# Side-chain replacements in a minibinder against a sigma-70 family factor

The target is a sigma-70 family RNA polymerase sigma factor from Selenomonas.

Target sequence: MSPYNQLDKAAEDALIARAARHDAAASHQLYHYYHALLAKEAHQRYLAAAGLRDEAEGIAGLAFAEAIAAYDATRGVHFAAFLQHRVKMALYTAFCRLRRYLRRTSHPDQDCTADGSLWDLLPDSAPIPEAQLCRRQQLRQAIHCLTAKEKAVLCLIYLYGLPQTTIAARLHVTRQAISKLHRQSLQKMRQLL

Starting binder sequence: SEREDELWRIIWEFLSIADDDELTFAEAIRRFLDGSDRFLRLLEDPEHRRRLEFYVDRAKEVAALPDSPENKRRFKEKVERTAMAAIHIVPAMA

This is the structural model for those sequences.
């Protein structure tokens, strides 16, 4: 049985297949089962600190729809696990896309068109609220203050929920080095937010 | 596994390239291309391989530019993006 509903794997896979064929009732039922997972992922601390809280729920919903279309039951992975990974990836991609968007203001020769982001193509006539613009500036400053290692450690701790000892073991560094990177990243984020 | 350990080691190499202010443009490129080739050889899923190749190709486009502090900085940013994409791929393999 799935941890999110009363269906066995075969019954859930059949429901997903119906939703992938654009059955609205199947899609609604799957959303009913998984809305708590989507909300949990969208309300992660790193997203709120980055000013993405309002956008994160929509991003998670889109990732949910894409997960239904992309799910392959023959790989032996349960849908809940597959969905959670895709939602986490979509949210993190949006975080990175926002960083790239903010960098574009200081680099006229941008690569944003190569990514095809619809966020970068919004009409100039659609004004951005002042509070949202300030939040984007705070995020840009915080992102630019973090090293690549600091960003990676934050991702592994908060997105993937790994203990610092596990991170240290995987990366072949000391736990003290991971703890220092974590503390430094939080100090930088706190100073800018 | 030895394969997973090597993938994580390559990710750390990319992060180190991105954070190393003393590395020359040419040396950063050499280390990144070696690491990306090794990473791609360890990926079995064509979708994961194609996803990483997208980021590697963006870095190669910058690597073709003249050696300058600005282009080195741009390249290191592409290396960082590749590392972050790789971080998402390795757990998905499990």
């Amino acid at each position: 049985m799935s941890p999110y509903n009363q269906l066995d794997k075969a019954a859930e896979d059949a429901l997903i297949a119906r939703a992938a064929r654009h059955d609205a009732a199947a899609s609604h039922q799957l959303y009913h089962y998984y809305h708590a997972l989507l909300a949990k992922e969208a309300h992660q601390r790193y997203l709120a600190a980055a000013g993405l809280r309002d956008e994160a729920e929509g991003i998670a919903g889109l990732a949910f729809a894409e997960a239904i279309a992309a799910y392959d039951a023959t790989r032996g992975v349960h849908f809940a696990a597959f969905l959670q990974h895709r939602v986490k990836m979509a949210l993190y991609t949006a975080f990175c896309r926002l960083r790239r968007y903010l960098r574009r203001t200081s680099h006229p020769d941008q690569d944003c068109t190569a990514d095809g982001s619809l966020w970068d193509l919004l009409p100039d006539s659609a004004p951005i609220p002042e509070a949202q613009l300030c939040r984007r500036q705070q995020l840009r400053q915080a992102i630019h203050c973090l090293t690549a290692k600091e960003k990676a450690v934050l991702c592994l701790i908060y997105l993937y929920g790994l203990p610092q000892t596990t991170i240290a073991a995987r990366l072949h560094v000391t736990r003290q080095a991971i703890s220092k990177l974590h503390r430094q990243s939080l100090q930088k984020m706190r100073q800018l937010l | 596994s030895e394969r997973e350990d090597e993938l994580w080691r390559i990710i750390w190499e990319f992060l180190s390239i991105a954070d190393d202010d003393e590395l020359t443009f040419a040396e950063a490129i050499r280390r990144f291309l070696d690491g990306s080739d090794r990473f791609l050889r360890l990926l079995e899923d064509p979708e994961h391989r194609r996803r990483l190749e997208f980021y590697v190709d963006r870095a190669k486009e910058v690597a073709a530019l003249p050696d300058s502090p600005e282009n080195k900085r741009r390249f290191k940013e592409k290396v960082e993006r590749t590392a972050m994409a790789a971080i998402h791929i390795v757990p998905a393999m499990a």

All structures and effects described here come from computation, and none from experiment.

## Helices 1 and 4

The first variant combines D19Y and E77V. Binder D19, in helix 1, lies against target T147 and A148 and hydrogen-bonds to the backbone of A148 and K149, while E77, in helix 4, has no lasting contact. The pair leaves the predicted hold on the target far looser than that of the starting design, which remains the reference. The variant cannot be placed reliably. Target A148 and K149 begin a helix, where exposed backbone NH groups suit a carboxylate, so tyrosine plausibly removes a helix cap, although E77V may contribute.

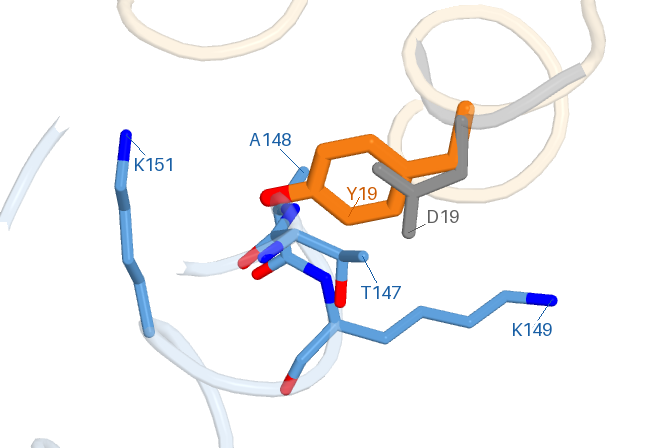
D19Y laid onto the reference pose near target T147, A148, K149 and K151, with the old side chain gray, the new one orange and target residues blue. Throughout, dashed lines are the polar contacts of just the one model drawn; some don't hold up in repeat predictions, and the text doesn't count them.

R81N and P91E both alter helix 4, where R81 has no regular partner and P91 rests on target Y160. The predicted effect is a tighter hold, and both replacements enter the reference. The binder repositions, and E91 keeps Y160 while forming a salt bridge with target R170; N81 makes no consistent contact. A longer side chain that reaches R170 may help, as may removing proline from a helix, but neither replacement is tested alone.

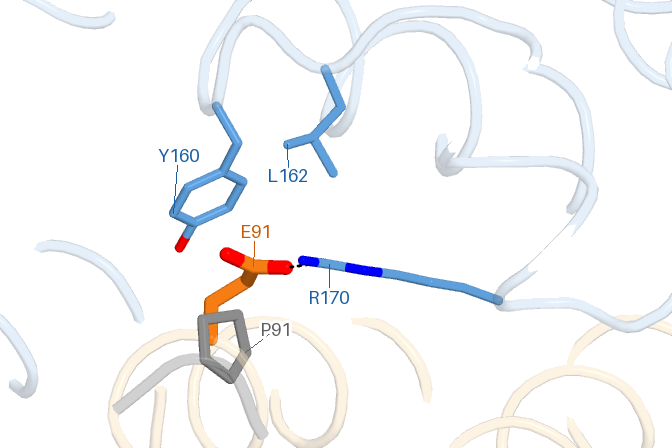
P91E near target Y160, L162 and R170, with the old binder laid onto the new pose.

D19N and E91D change the aspartate at the target's A148–K149 backbone and the glutamate that meets target Y160 and R170. The computed verdict on binding is a large loss, and the reference stands. No dependable pose emerges. Both replacements look conservative, yet asparagine lacks the charge that suits a helix's amino end, and aspartate has less reach than glutamate. Either could matter.

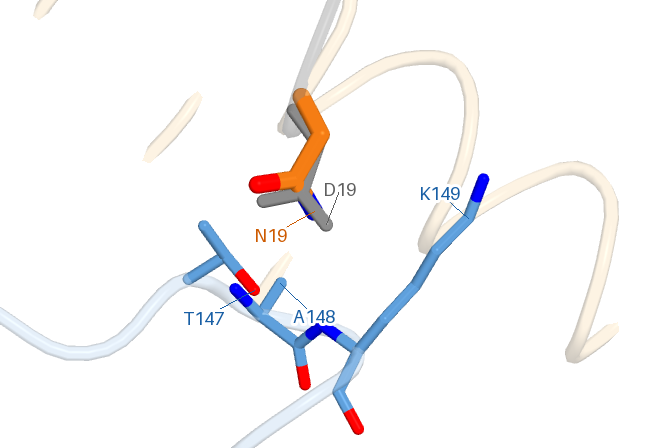
D19N laid onto the reference pose beside target T147, A148 and K149.

## Helix 3 and the hydrophobic contacts

W8G removes a helix 1 tryptophan that contacts target L156, R170 and L171, and F54R replaces a helix 3 phenylalanine with no stable partner. Together they leave the modelled hold tighter, and both are carried forward. In an altered pose, G8 only grazes target R170 and L171, while R54 forms a salt bridge with target D109. Binder I11 now reaches target L171, and binder E91 reaches L156. Neighbors thus take over surface the tryptophan had covered, which suggests that its bulk is dispensable, though the gain could come from the new charge pair.

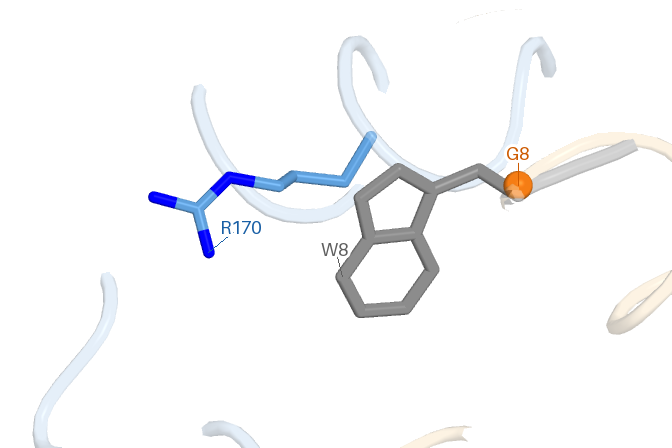
W8G beside target R170, with the old binder laid onto the new pose.

In helix 4, E77N changes a residue without a partner, and I87F changes one seated against target A152 and L156. The predicted hold is far looser, so neither is kept. N77 stays out of contact. F87 gives up A152 and spreads over target L156, Y160, L162, R170 and L171, while the binder moves and its E91 loses L156. The ring may be too large for the isoleucine's place, showing that a wider set of contacts need not mean a better fit.

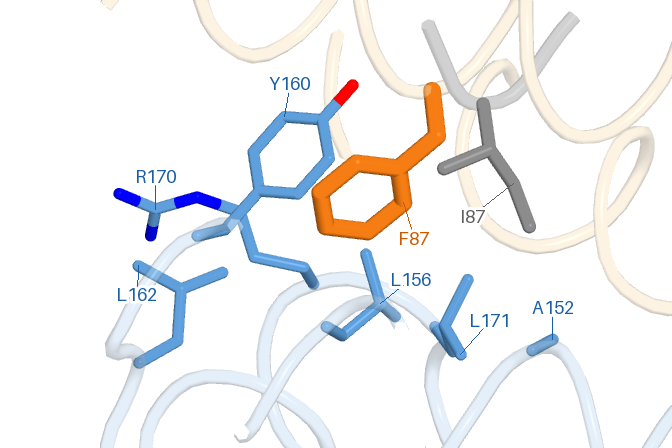
I87F among target A152, L156, Y160, L162, R170 and L171.

## The target surfaces around A148 and H172

D19A and E80A truncate two acidic binder residues. D19 bonds to the target backbone at A148 and K149, and E80, in helix 4, touches A148 and forms a salt bridge with target K151. Predicted binding suffers a large loss, and the reference is unchanged. The complex has no trustworthy arrangement. Alanine can supply neither polar interaction, so this edge of the interface probably loses its anchoring.

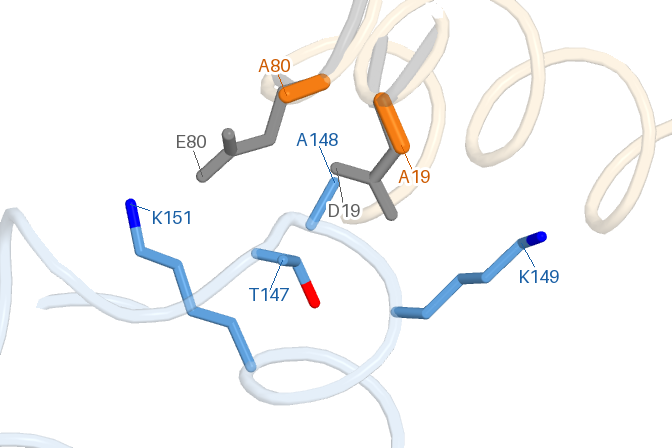
D19A and E80A laid onto the reference pose near target T147, A148, K149 and K151.

The next variant carries D5L and R74I. Binder D5, in helix 1, lies against target H172 and hydrogen-bonds to it through both side chain and backbone; R74, in helix 4, has no persistent contact. These replacements leave the expected hold far looser and are discarded. The binder's position becomes uncertain. Leucine cannot make a side-chain hydrogen bond to the histidine, a likely cost, although R74I could also disturb the binder itself.

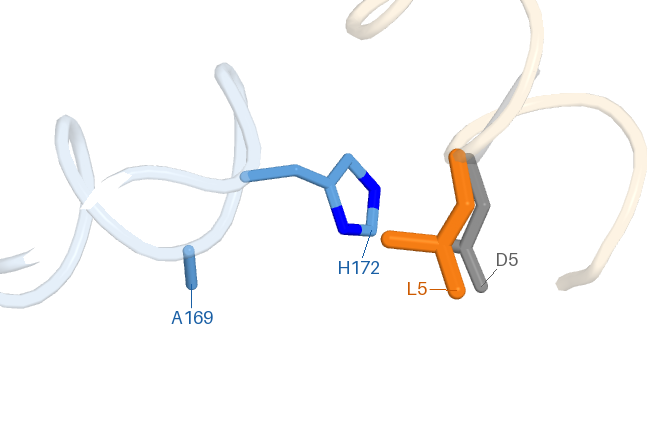
D5L laid onto the reference pose near target A169 and H172.

R9G and D19W both fall in helix 1, where R9 rests against target H172 and D19 meets T147 and the A148–K149 backbone. The modelled hold is far looser, and the reference stays. Again the binder finds no clear placement. Tryptophan cannot cap the target helix as aspartate does, while glycine removes the side chain beside H172 and may weaken the binder's own helix.

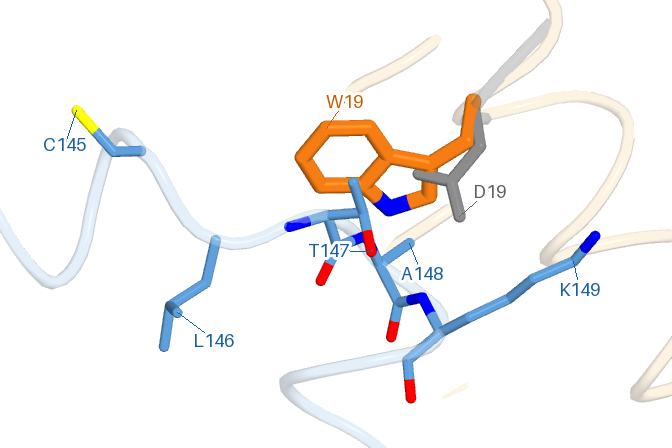
D19W laid onto the reference pose near target C145, L146, T147, A148 and K149.

R54H and E80L replace the binder residues that form salt bridges with target D109 and K151, respectively; E80 also touches target A148. The prediction is a large loss of binding, and both are set aside. The binder settles differently, with H54 out of regular contact and L80 retaining only A148. Losing the charge pairs is the simplest explanation, though their shares cannot be separated.

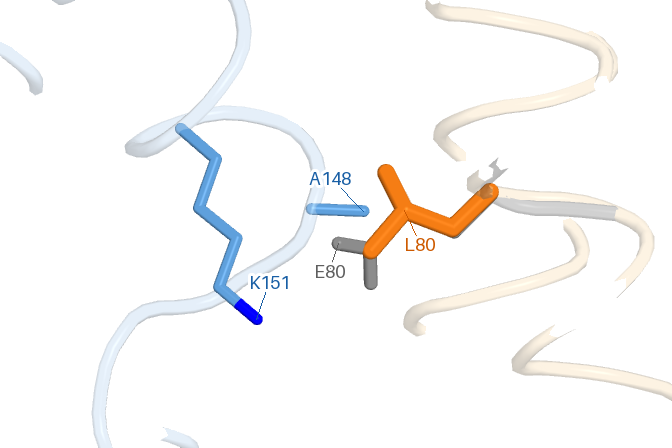
E80L near target A148 and K151, with the old binder laid onto the new pose.

D19V and I87V put valine in place of the binder's link to the A148–K149 backbone and of its isoleucine against target A152 and L156. They leave the computed hold far looser, and the reference is retained. No reliable complex is obtained. Valine cannot accept the backbone hydrogen bonds at position 19 and may underfill the space at 87. Every replacement of D19 accompanies the same loss of a defined pose, which implicates the aspartate even though each comes with a second change.

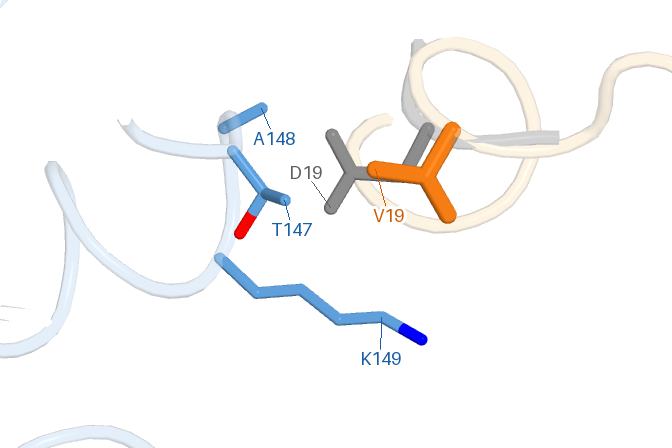
D19V laid onto the reference pose beside target T147, A148 and K149.

## Aromatic side chains of the binder

W12V shrinks a helix 1 tryptophan that lies among target K149, L171, V173 and L181. Its companion, Y55H, changes a helix 3 tyrosine that touches target D109 and hydrogen-bonds to its backbone. The predicted hold is far looser, and neither is adopted. The pose is left unresolved. Valine probably covers too little of this largely hydrophobic patch, and histidine may not reach the backbone that the tyrosine meets.

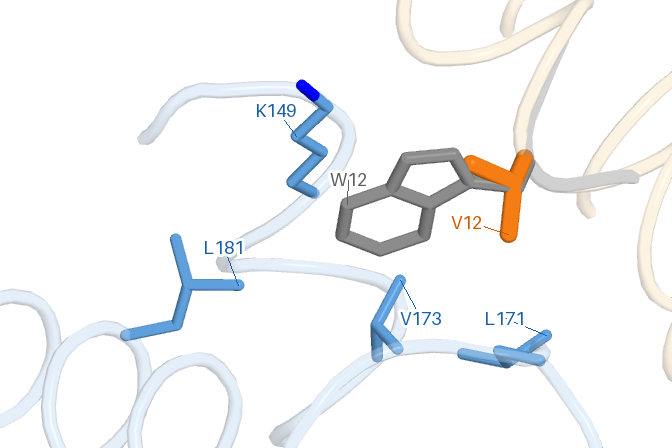
W12V laid onto the reference pose among target K149, L171, V173 and L181.

A85F and H88N lie in helix 4, where A85 has no settled contact and H88 both rests on and hydrogen-bonds to target Y160. The computed result is a loss of binding, more moderate than the earlier ones, and the reference stands. With the binder repositioned, F85 touches target L102, and N88 keeps the hydrogen bond but loses the close fit against Y160. The histidine ring may therefore offer more than its hydrogen bond, or the added phenylalanine may displace the helix.

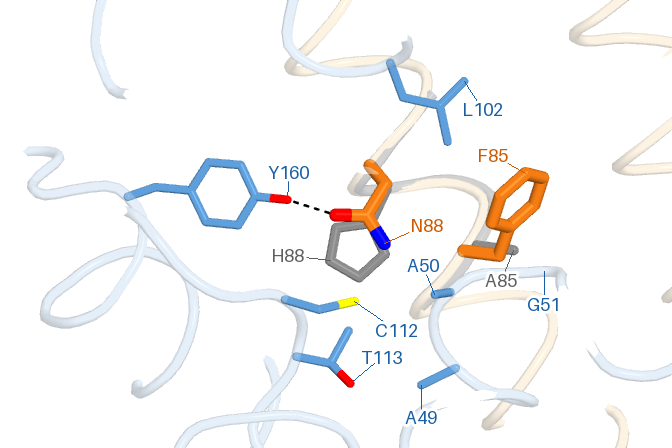
H88N and A85F near target A49, A50, G51, L102, C112, T113 and Y160, with the old binder laid onto the new pose.

W12F changes the tryptophan among target K149, L171, V173 and L181, and E77Y changes a binder glutamate with no lasting partner. The pair leaves the predicted hold far looser and is dropped. In a displaced pose, F12 keeps K149 and V173 but loses L171 and L181, while Y77 gains no partner. As with valine, a smaller side chain seems unable to span the patch. However, every variant altering E77 also fares much worse, so an indirect role for that residue remains possible.

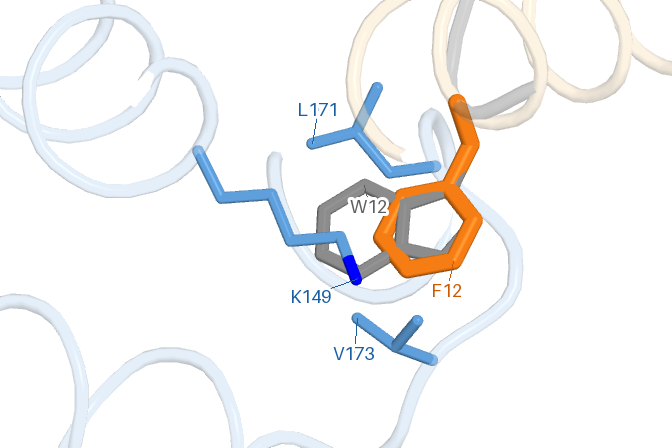
W12F near target K149, L171 and V173, with the old binder laid onto the new pose.

## The periphery of the interface

E4L, in helix 1, and R30D, in helix 2, replace binder residues that make no sustained contact with the target. The modelled hold is tighter, and both join the reference. Neither new residue engages the target, but in helix 3 binder R51 gains a hydrogen bond to the backbone of target Q110, and binder Y55 now touches target D111 and bonds to the backbone of C112. These contacts may underlie the gain, though how the replacements bring them about is unexplained.

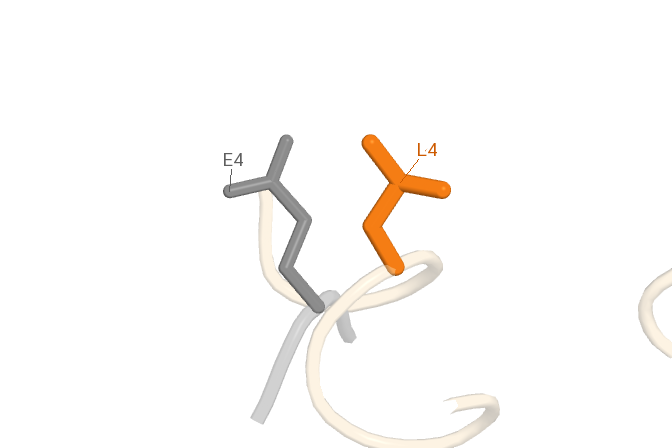
E4L, with no target residue near enough to be drawn.

E91M and A92P alter the end of helix 4. Binder E91 lies against target L156 and Y160 and forms a salt bridge with R170, while A92 only brushes target R104 and S106. The prediction is essentially no change in binding, so the reference is kept. The pose moves: M91 touches L156, Y160 and R170, P92 has no regular contact, and the newly gained contacts of binder R51 and Y55 disappear. Methionine's nonpolar contact apparently can stand in for the salt bridge, suggesting that reach matters more than charge at position 91.

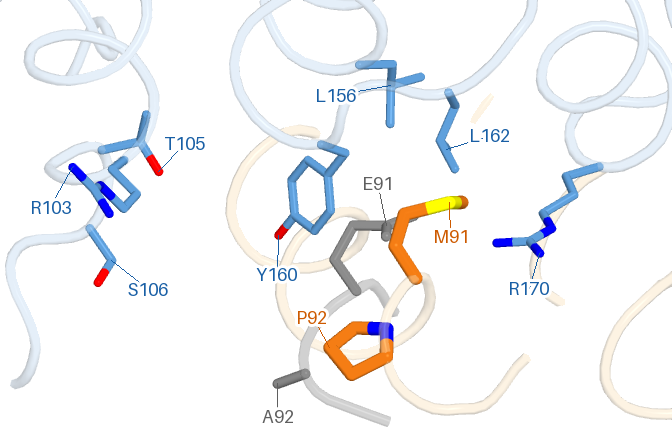
E91M and A92P near target R103, T105, S106, L156, Y160, L162 and R170.

## What the target asks of a binder

The best design carries E4L, W8G, R30D, F54R, R81N and P91E, and is predicted to bind far better than the starting design, with a confidently modelled interface.

Final binder sequence: SERLDELGRIIWEFLSIADDDELTFAEAIDRFLDGSDRFLRLLEDPEHRRRLERYVDRAKEVAALPDSPENKRRFKEKVENTAMAAIHIVEAMA

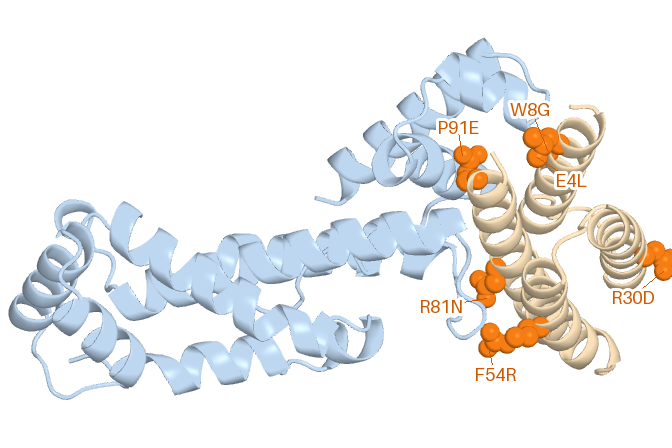
The final complex, with the target pale blue, the binder pale orange and side chains that differ from the start as orange spheres.

Because replacements come in pairs, preferences at single positions are inferences. The predictions most consistently favor aspartate at binder position 19, facing the target backbone at A148 and K149, and tryptophan at 12, spanning target K149, L171, V173 and L181. They also favor aspartate at 5 beside target H172, glutamate at 80 opposite K151, a medium-sized aliphatic residue such as isoleucine at 87 against A152 and L156, and histidine at 88 against Y160. Position 91 suits a long side chain, glutamate or methionine, that reaches target R170. Position 8 does not appear to need bulk.

Binder L15 and M84 add nonpolar contact around target A152, and R51, Y55 and R58 engage the target loop from H107 to C112, although of these only Y55 is varied. The salt bridge of binder R54 is absent from the final interface, so its importance is uncertain. The predictions argue against removing the carboxylates at 5, 19 and 80, shrinking W12, or putting an aromatic ring at 87, and they give reason for caution with residues such as E77 that seem to touch nothing.